Substitutions in a minibinder against a putative bacterial 3-hydroxyacyl-thioester dehydratase

The target was a putative 3-hydroxyacyl-thioester dehydratase from bacteria, with the sequence: MIEGIAGLKELVGEHLGYSPYTTVTQEQVQLFADATGDQQWIHVDVERAKSGPFGGPIAHGYLTLSLGPMLSPQIFAVTGIAMGVNYGAGKIRFPSPVPVGSNVRLGVTLKAVDDIDGGAQVTQEFVFEVEGASKPSCVAEVIFRYYE

The starting minibinder had the sequence: GELSKDLFPDEEDYETYLGHREEALKRNLEKKKNGEITEEEVKQAMEEFEQMFLERVKNGEAFDF

Structure prediction before any mutation:
Amino acid sequence: MIEGIAGLKELVGEHLGYSPYTTVTQEQVQLFADATGDQQWIHVDVERAKSGPFGGPIAHGYLTLSLGPMLSPQIFAVTGIAMGVNYGAGKIRFPSPVPVGSNVRLGVTLKAVDDIDGGAQVTQEFVFEVEGASKPSCVAEVIFRYYE
Amino acid sequence: GELSKDLFPDEEDYETYLGHREEALKRNLEKKKNGEITEEEVKQAMEEFEQMFLERVKNGEAFDF
């Protein structure tokens, strides 16, 4: 537990830790495709993807990023916050794919804490990693606003 | 074959290509090792991979994966 905005400020520059691994399943990928309309065969056409360029189906890059709200609370939490806002994102990159069936975890580095009226703007770096891969699957600057 | 760095608009796009290429190759080679596909099928899959990236780079399209 990080104690309030003051606690966050003490941790700027620190790696806050990793989530447990979670398995990205074909069912999840199909649900994401249905919800967003991104039905590209490389994600959902399992038989075609098996003989395709990636040797099997891969998750959407945005699905990987979207795991953040589920994985981040398993790393850290901040006390004394009345409201947190998913304010936006800076640069987002997808350096390598997520093969369906692989295990993915999130690592978080706290980059900045800037005062705003009634709270703080908190910039974090999210790094998503496939177990056994040499490069991350997603690297994203994510921006939250915490109000006391 | 592997695409030249000169085809990419910047270092990050090239590194993204290399990262996807590495994982695609690794996955196809593992399937060959397990007897699921042949060496020729690995070559065909990687040719398709290179063509997919080449086409998007030349058309100025996003790597929409």

All structures and outcomes described here were computed, and none was tested in the laboratory.

The first mutant changed binder Phe49 to Leu, in helix 2, and was expected to be a stronger binder than the starting design. Both side chains lay against target Pro53 and Phe54, so the smaller leucine may simply have fitted this loop better. Binder Asn28 also gained a hydrogen bond to the target Pro53 backbone. This mutant became the reference, the design on which further substitutions were made and judged.

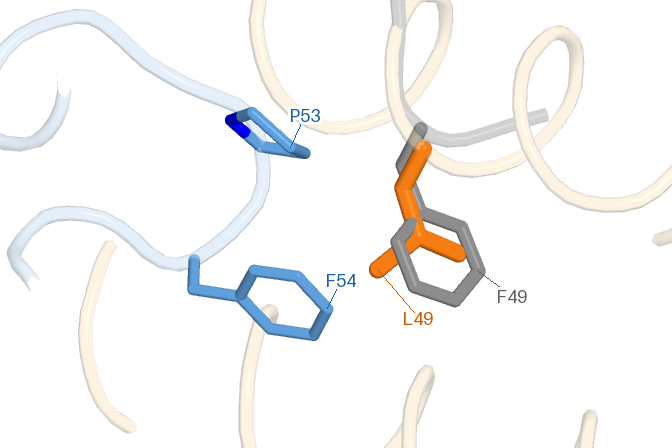
Binder Phe49 to Leu beside target Pro53 and Phe54, with the old side chain in gray, the new one in orange and target residues in blue. Each close-up shows one of several predicted models, with close polar atoms joined by dashes; a bond that most other predictions lack is treated as absent in the text.

Combining Glu23 to Met, Thr38 to Ser, Arg56 to Lys and Phe63 to Leu left expected binding about unchanged. In helix 1, Met23 stayed against target Pro97 and exchanged target Ala133 for Pro99, plausibly an even trade of nonpolar contacts. The other new residues made no lasting contact with the target, and the reference was kept.

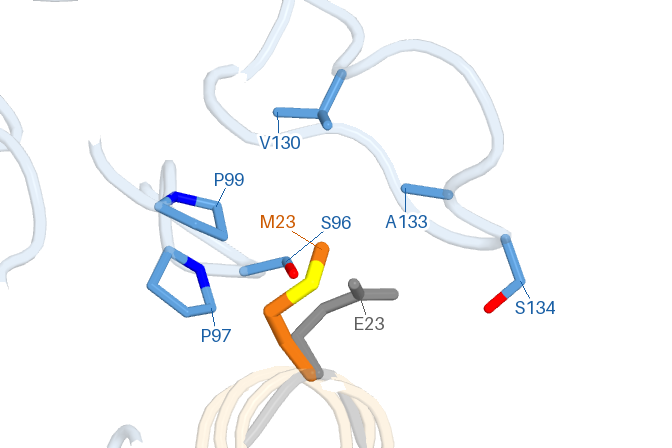
Binder Glu23 to Met, with target Pro97, Pro99 and Ala133.

A mutant carrying Thr16 to Tyr, Glu22 to Ser, Lys26 to Gln and Ala45 to Trp was expected to be a much weaker binder and was discarded. In the reference, binder Glu22 and Lys26 hydrogen-bonded to target Ser134 and the Gly132 backbone, respectively, while binder Ala45 sat against target Pro53. The large aromatic rings may have crowded the interface, but the mutant could not be placed reliably on the target, leaving the cause uncertain.

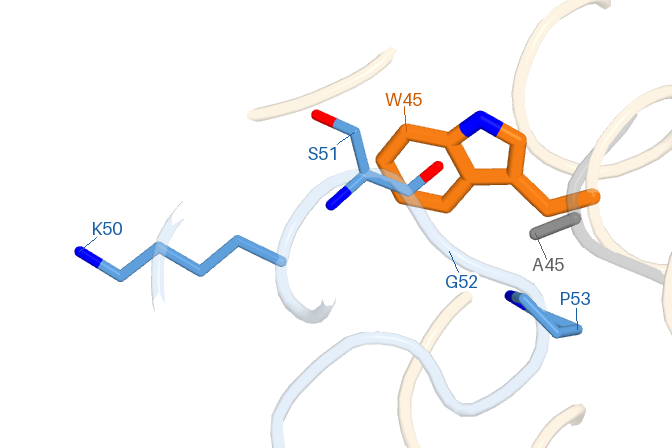
Binder Ala45 to Trp, with target Lys50 through Pro53.

Gln44 to Glu with Leu49 to Phe, both in helix 2, was expected to give a weaker binder. Position 44 had no stable target contact in either form, and the restored phenylalanine met target Pro53 and Phe54 as leucine had. The contacts explained little, but the result agreed with the earlier preference for Leu49, which was retained.

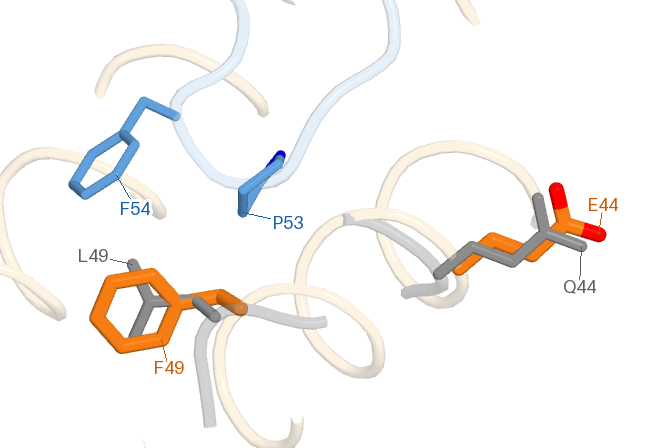
Binder Leu49 to Phe and Gln44 to Glu, with target Pro53 and Phe54.

With Lys31 to Met, Ala45 to Lys, Glu48 to Met and Ala62 to Pro, the design was expected to bind about as well as the reference. Met31 gave up lysine's hydrogen bonds to the target backbone at Lys50 and Gly55, and binder Arg27 lost contact with target Gly55 and Gly56. Meanwhile, Lys45 bonded to the backbone of target Lys50, Ser51 and Gly52, and Met48 covered target Gly52 and Pro53. Pro62 stayed off the interface. Gains and losses may have cancelled, and nothing was carried forward.

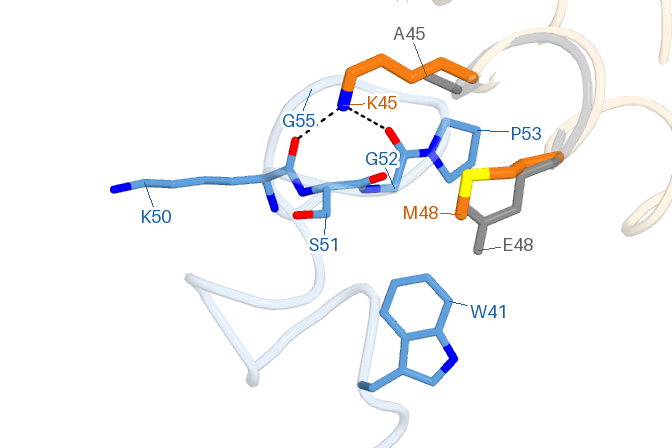
Binder Ala45 to Lys and Glu48 to Met, with target Trp41 and Lys50 through Pro53.

Glu15 to Gln, Gly19 to Ser, Glu48 to Phe and Phe65 to Asn together were expected to produce a much weaker binder and were not kept. No dependable binding geometry emerged. The substitutions removed the charge that paired binder Glu15 with target Lys135 and the terminal ring that rested on target Ile42. Either loss could have mattered, though neither was isolated.

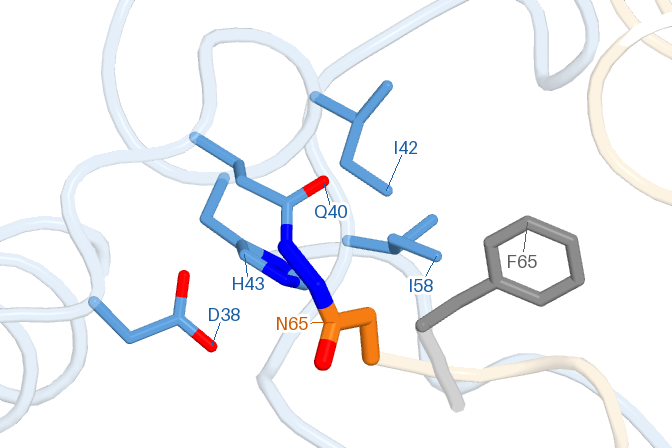
Binder Phe65 to Asn, with target Gln40, Ile42 and His43.

The next mutant combined Glu12 to Asp, Glu48 to Met, Phe63 to Leu and Asp64 to Val, and was expected to be a stronger binder. In the binder's tail, Asp64 had only grazed target Gln40, whereas Val64 settled against target Tyr62 and Phe94, aromatic residues suited to a nonpolar partner. Met48 extended its contact from target Pro53 to Gly52, and Asp12 kept the salt bridge to target Lys91 but not to Arg93. Met48 and Leu63 had each appeared in neutral mutants, which pointed tentatively to Val64 without isolating it. All four substitutions entered the reference.

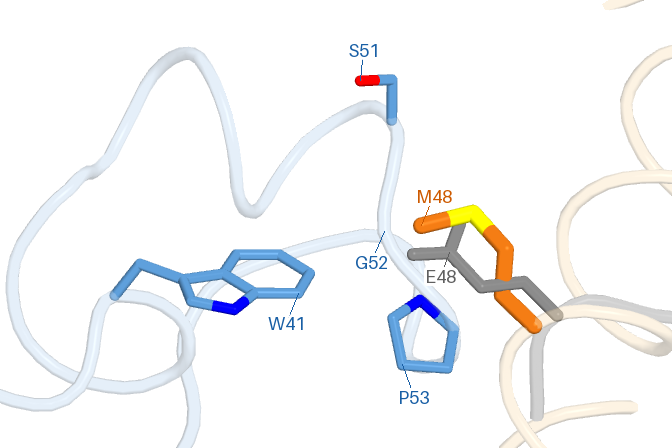
Binder Glu48 to Met, with target Trp41, Gly52 and Pro53.

Ala45 to Ser alone was expected to make a weaker binder. Serine exchanged packing against target Pro53 for a hydrogen bond to the Gly52 backbone. Nearby, binder Asn28 lost its bond to target Pro53, and binder Lys31 its packing against target Gly55. The hydroxyl may have disturbed the fit around this loop, and Ala45 was retained.

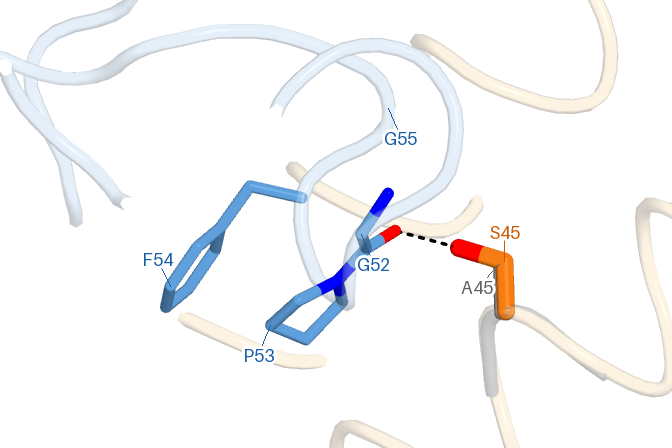
Binder Ala45 to Ser, with target Gly52, Pro53 and Gly55.

For His20 to Gln with Glu23 to Leu, both in helix 1, the expectation was a weaker binder. Gln20 hydrogen-bonded to the target backbone at Phe94 and Pro95 but lost histidine's contact with target Phe54. Leu23 lay against target Pro97 and Pro99, as methionine had. Hydrogen bonds from binder Lys26 and Arg56 also disappeared, so scattered losses may have outweighed the gains. The reference stood.

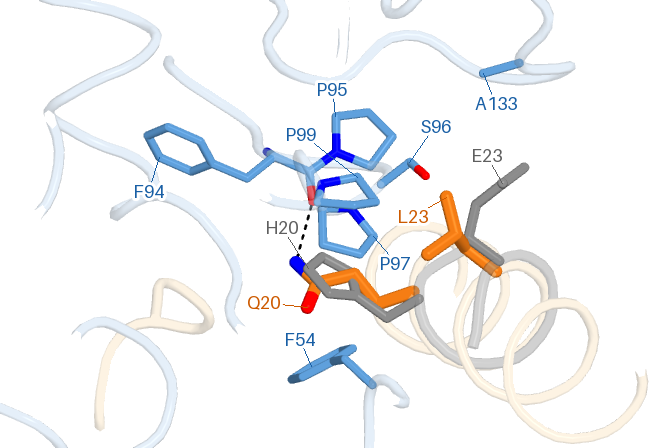
Binder His20 to Gln and Glu23 to Leu, with target Phe54, Phe94, Pro97 and Pro99.

Changing Lys31 to Tyr, late in helix 1, was expected to yield a much weaker binder, and lysine was kept. Tyrosine preserved the contacts with target Gly55 but lost the hydrogen bond to the target Lys50 backbone. Met31 had also lacked that bond in a neutral mutant, so the rigid ring may have fitted less well than a flexible chain. The contacts alone did not explain the size of the drop.

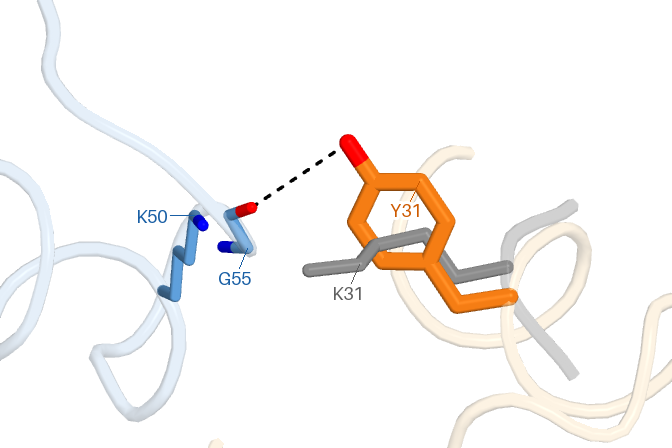
Binder Lys31 to Tyr, with target Lys50 and Gly55.

A mutant with Thr16 to Met, Gly19 to Met, Glu22 to Arg and Arg27 to Gly was expected to be a much weaker binder and was set aside. The methionines reached target Phe94 and Pro95, but position 22 lost target Ser134 and position 27 lost target Gly55. Binder His20 and Glu23 also came away from target Phe54 and Pro97, respectively. Added bulk may have displaced helix 1, and glycine may have destabilized it.

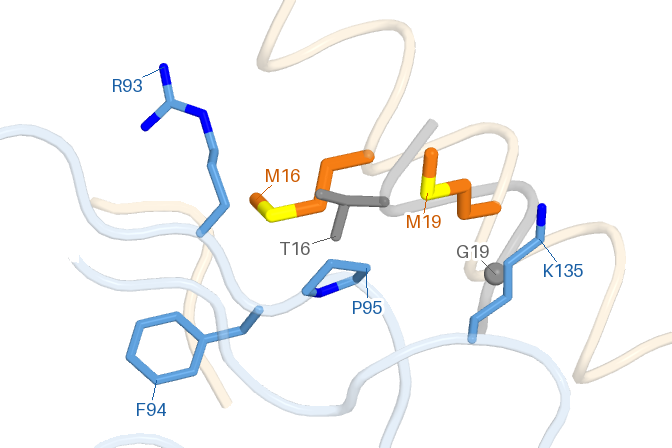
Binder Thr16 to Met and Gly19 to Met, with target Arg93, Phe94 and Pro95.

Glu22 to Asp paired with Ala45 to Asp was expected to give a much weaker binder. Asp22, apparently too short, no longer hydrogen-bonded to target Ser134. Asp45 met target Gly52 instead of Pro53, perhaps placing its negative charge unfavorably near backbone carbonyls, where lysine had been tolerated. Neither substitution was adopted.

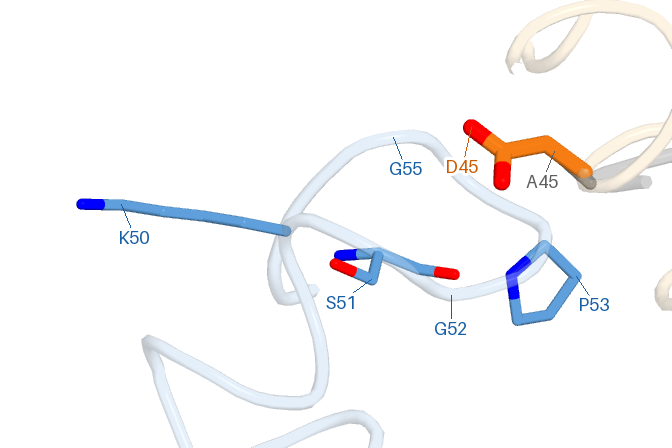
Binder Ala45 to Asp, with target Lys50 through Pro53.

With Thr16 to Asp and His20 to Asn, the design was expected to be a stronger binder. Thr16 had only brushed target Phe94 and Pro95, whereas Asp16 packed against both and formed a salt bridge with target Arg93, which binder Asp12 now also engaged. Asn20 left target Phe54 and Pro97 and hydrogen-bonded to the target backbone at Phe94 and, through its own main chain, Pro95. Gln20 had made similar bonds in a mutant that fared worse, suggesting that the charge pairing or the shorter amide mattered. This mutant became the reference.

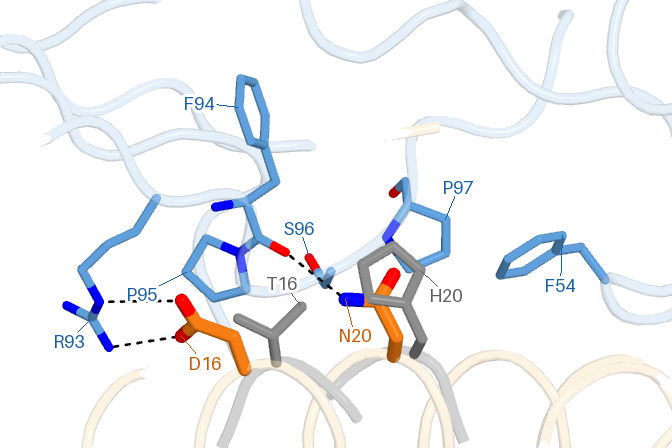
Binder His20 to Asn and Thr16 to Asp, with target Phe54 and Arg93 through Pro97.

Glu15 to His, Asp16 to Leu, Leu63 to Ala and Val64 to Ser were together expected to make a much weaker binder and were rejected. Positions 15 and 63 had been marginal to the interface. Leu16, however, could not form the salt bridge to target Arg93, and Ser64 lost valine's packing against target Tyr62 and Phe94. These losses were the likeliest causes, although their shares were unresolved.

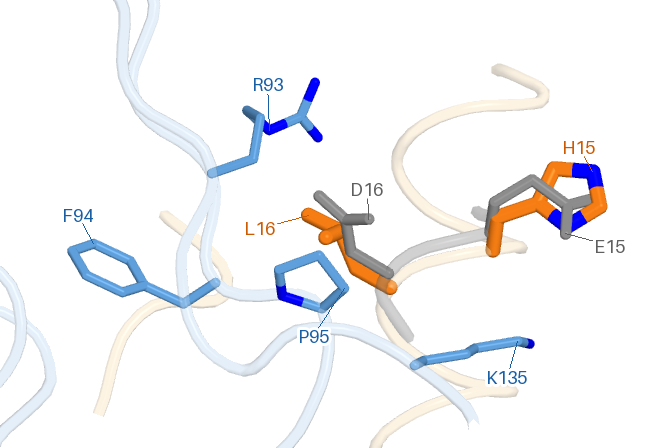
Binder Asp16 to Leu and Glu15 to His, with target Arg93, Pro95 and Lys135.

The mutant bearing Gly19 to Ser and Asn20 to Val was expected to be a weaker binder. Ser19 gained a hydrogen bond to the target Pro95 backbone, but Val20 had no amide to bond with target Phe94. Binder Asp12 also lost its salt bridge to target Arg93. Valine's lack of polarity and modest helix propensity may both have contributed, and the reference was unchanged.

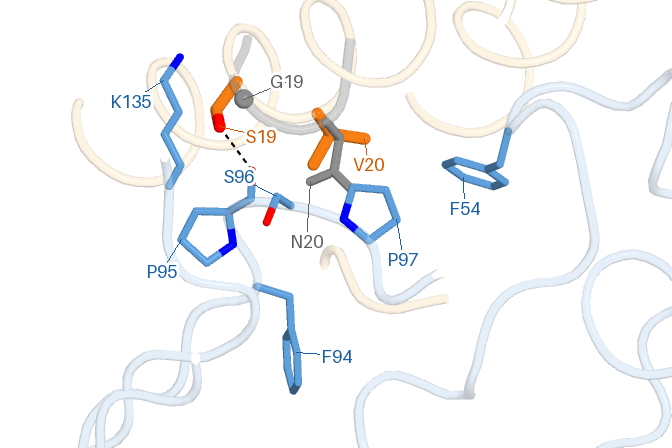
Binder Asn20 to Val and Gly19 to Ser, with target Phe94, Pro95 and Ser96.

Asn28 to Leu, in helix 1, was expected to leave the binder neither stronger nor weaker. A hydrogen bond to the target Pro53 backbone gave way to packing against target Gly55, suggesting that either kind of contact could serve here. Asn28 was retained.

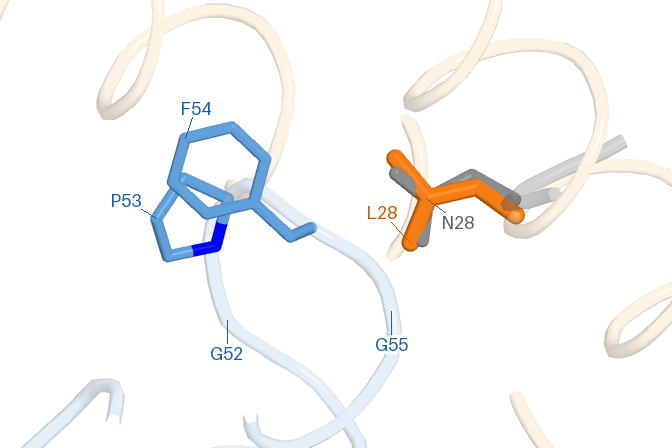
Binder Asn28 to Leu, with target Pro53, Phe54 and Gly55.

Shortening Glu15 to Asp made little difference to expected binding. Glutamate had by now only skimmed target Arg93 and Lys135, and aspartate hydrogen-bonded to that lysine through its own backbone. The side chain therefore appeared peripheral, and the substitution was not carried forward.

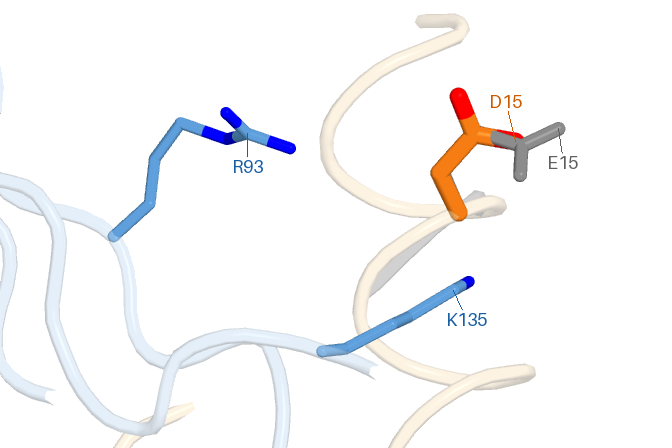
Binder Glu15 to Asp, with target Arg93 and Lys135.

Glu23 to Ser with Arg56 to Asn was expected to produce a weaker binder and was not adopted. Ser23 still touched target Pro97 but lost the hydrogen bond to target Ser134, while Asn56 lost a glancing contact with target Gln40. Binder Met48 also parted from target Trp41. The shorter side chains may have lacked the necessary reach.

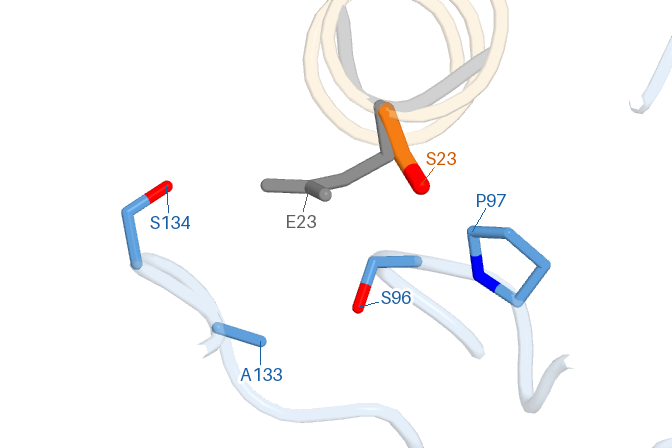
Binder Glu23 to Ser, with target Pro97, Ala133 and Ser134.

The best design overall carried Glu12 to Asp, Thr16 to Asp, His20 to Asn, Glu48 to Met, Phe49 to Leu, Phe63 to Leu and Asp64 to Val. It was expected to be a much stronger binder than the starting design, and its interface was modelled with confidence. Its sequence was: GELSKDLFPDEDDYEDYLGNREEALKRNLEKKKNGEITEEEVKQAMEMLEQMFLERVKNGEALVF

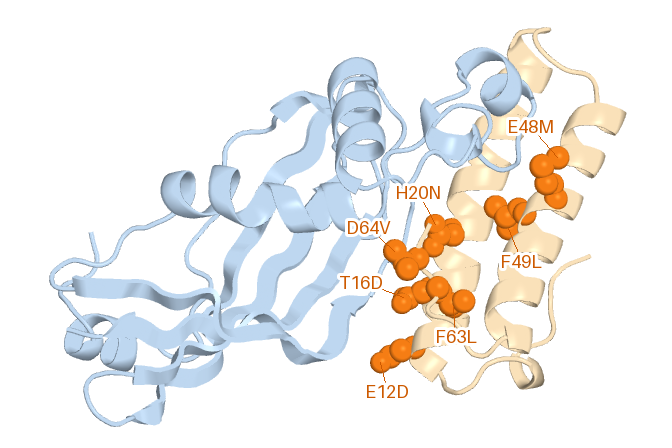
The whole final complex, with the target in pale blue, the binder in pale orange and side chains that differ from the start as orange spheres.

The predictions favored acidic residues at binder positions 12 and 16, facing target Lys91 and Arg93, together with a short amide at position 20 to meet the target Phe94 backbone. They favored aliphatic side chains at binder positions 48, 49 and 52 around target Pro53 and the neighboring Trp41, Ile42 and Phe54, with leucine preferred to phenylalanine at 49. The preferred tail was also nonpolar, with binder Val64 against target Tyr62 and Phe94 and binder Phe65 against target Ile42. Long, flexible side chains at binder positions 23, 27 and 31 covered the target loops around Pro97 and Gly55, while binder positions 15 and 28 tolerated the single substitutions tried.

The clearest features to avoid in the binder were tyrosine at position 31 and serine at 45, each tested alone. On the less direct evidence of combined substitutions, the predictions also disfavored aspartate or tryptophan at 45, large hydrophobic residues at 16, valine at 20, very short side chains at 23 or 27, and polar residues at 64 or 65.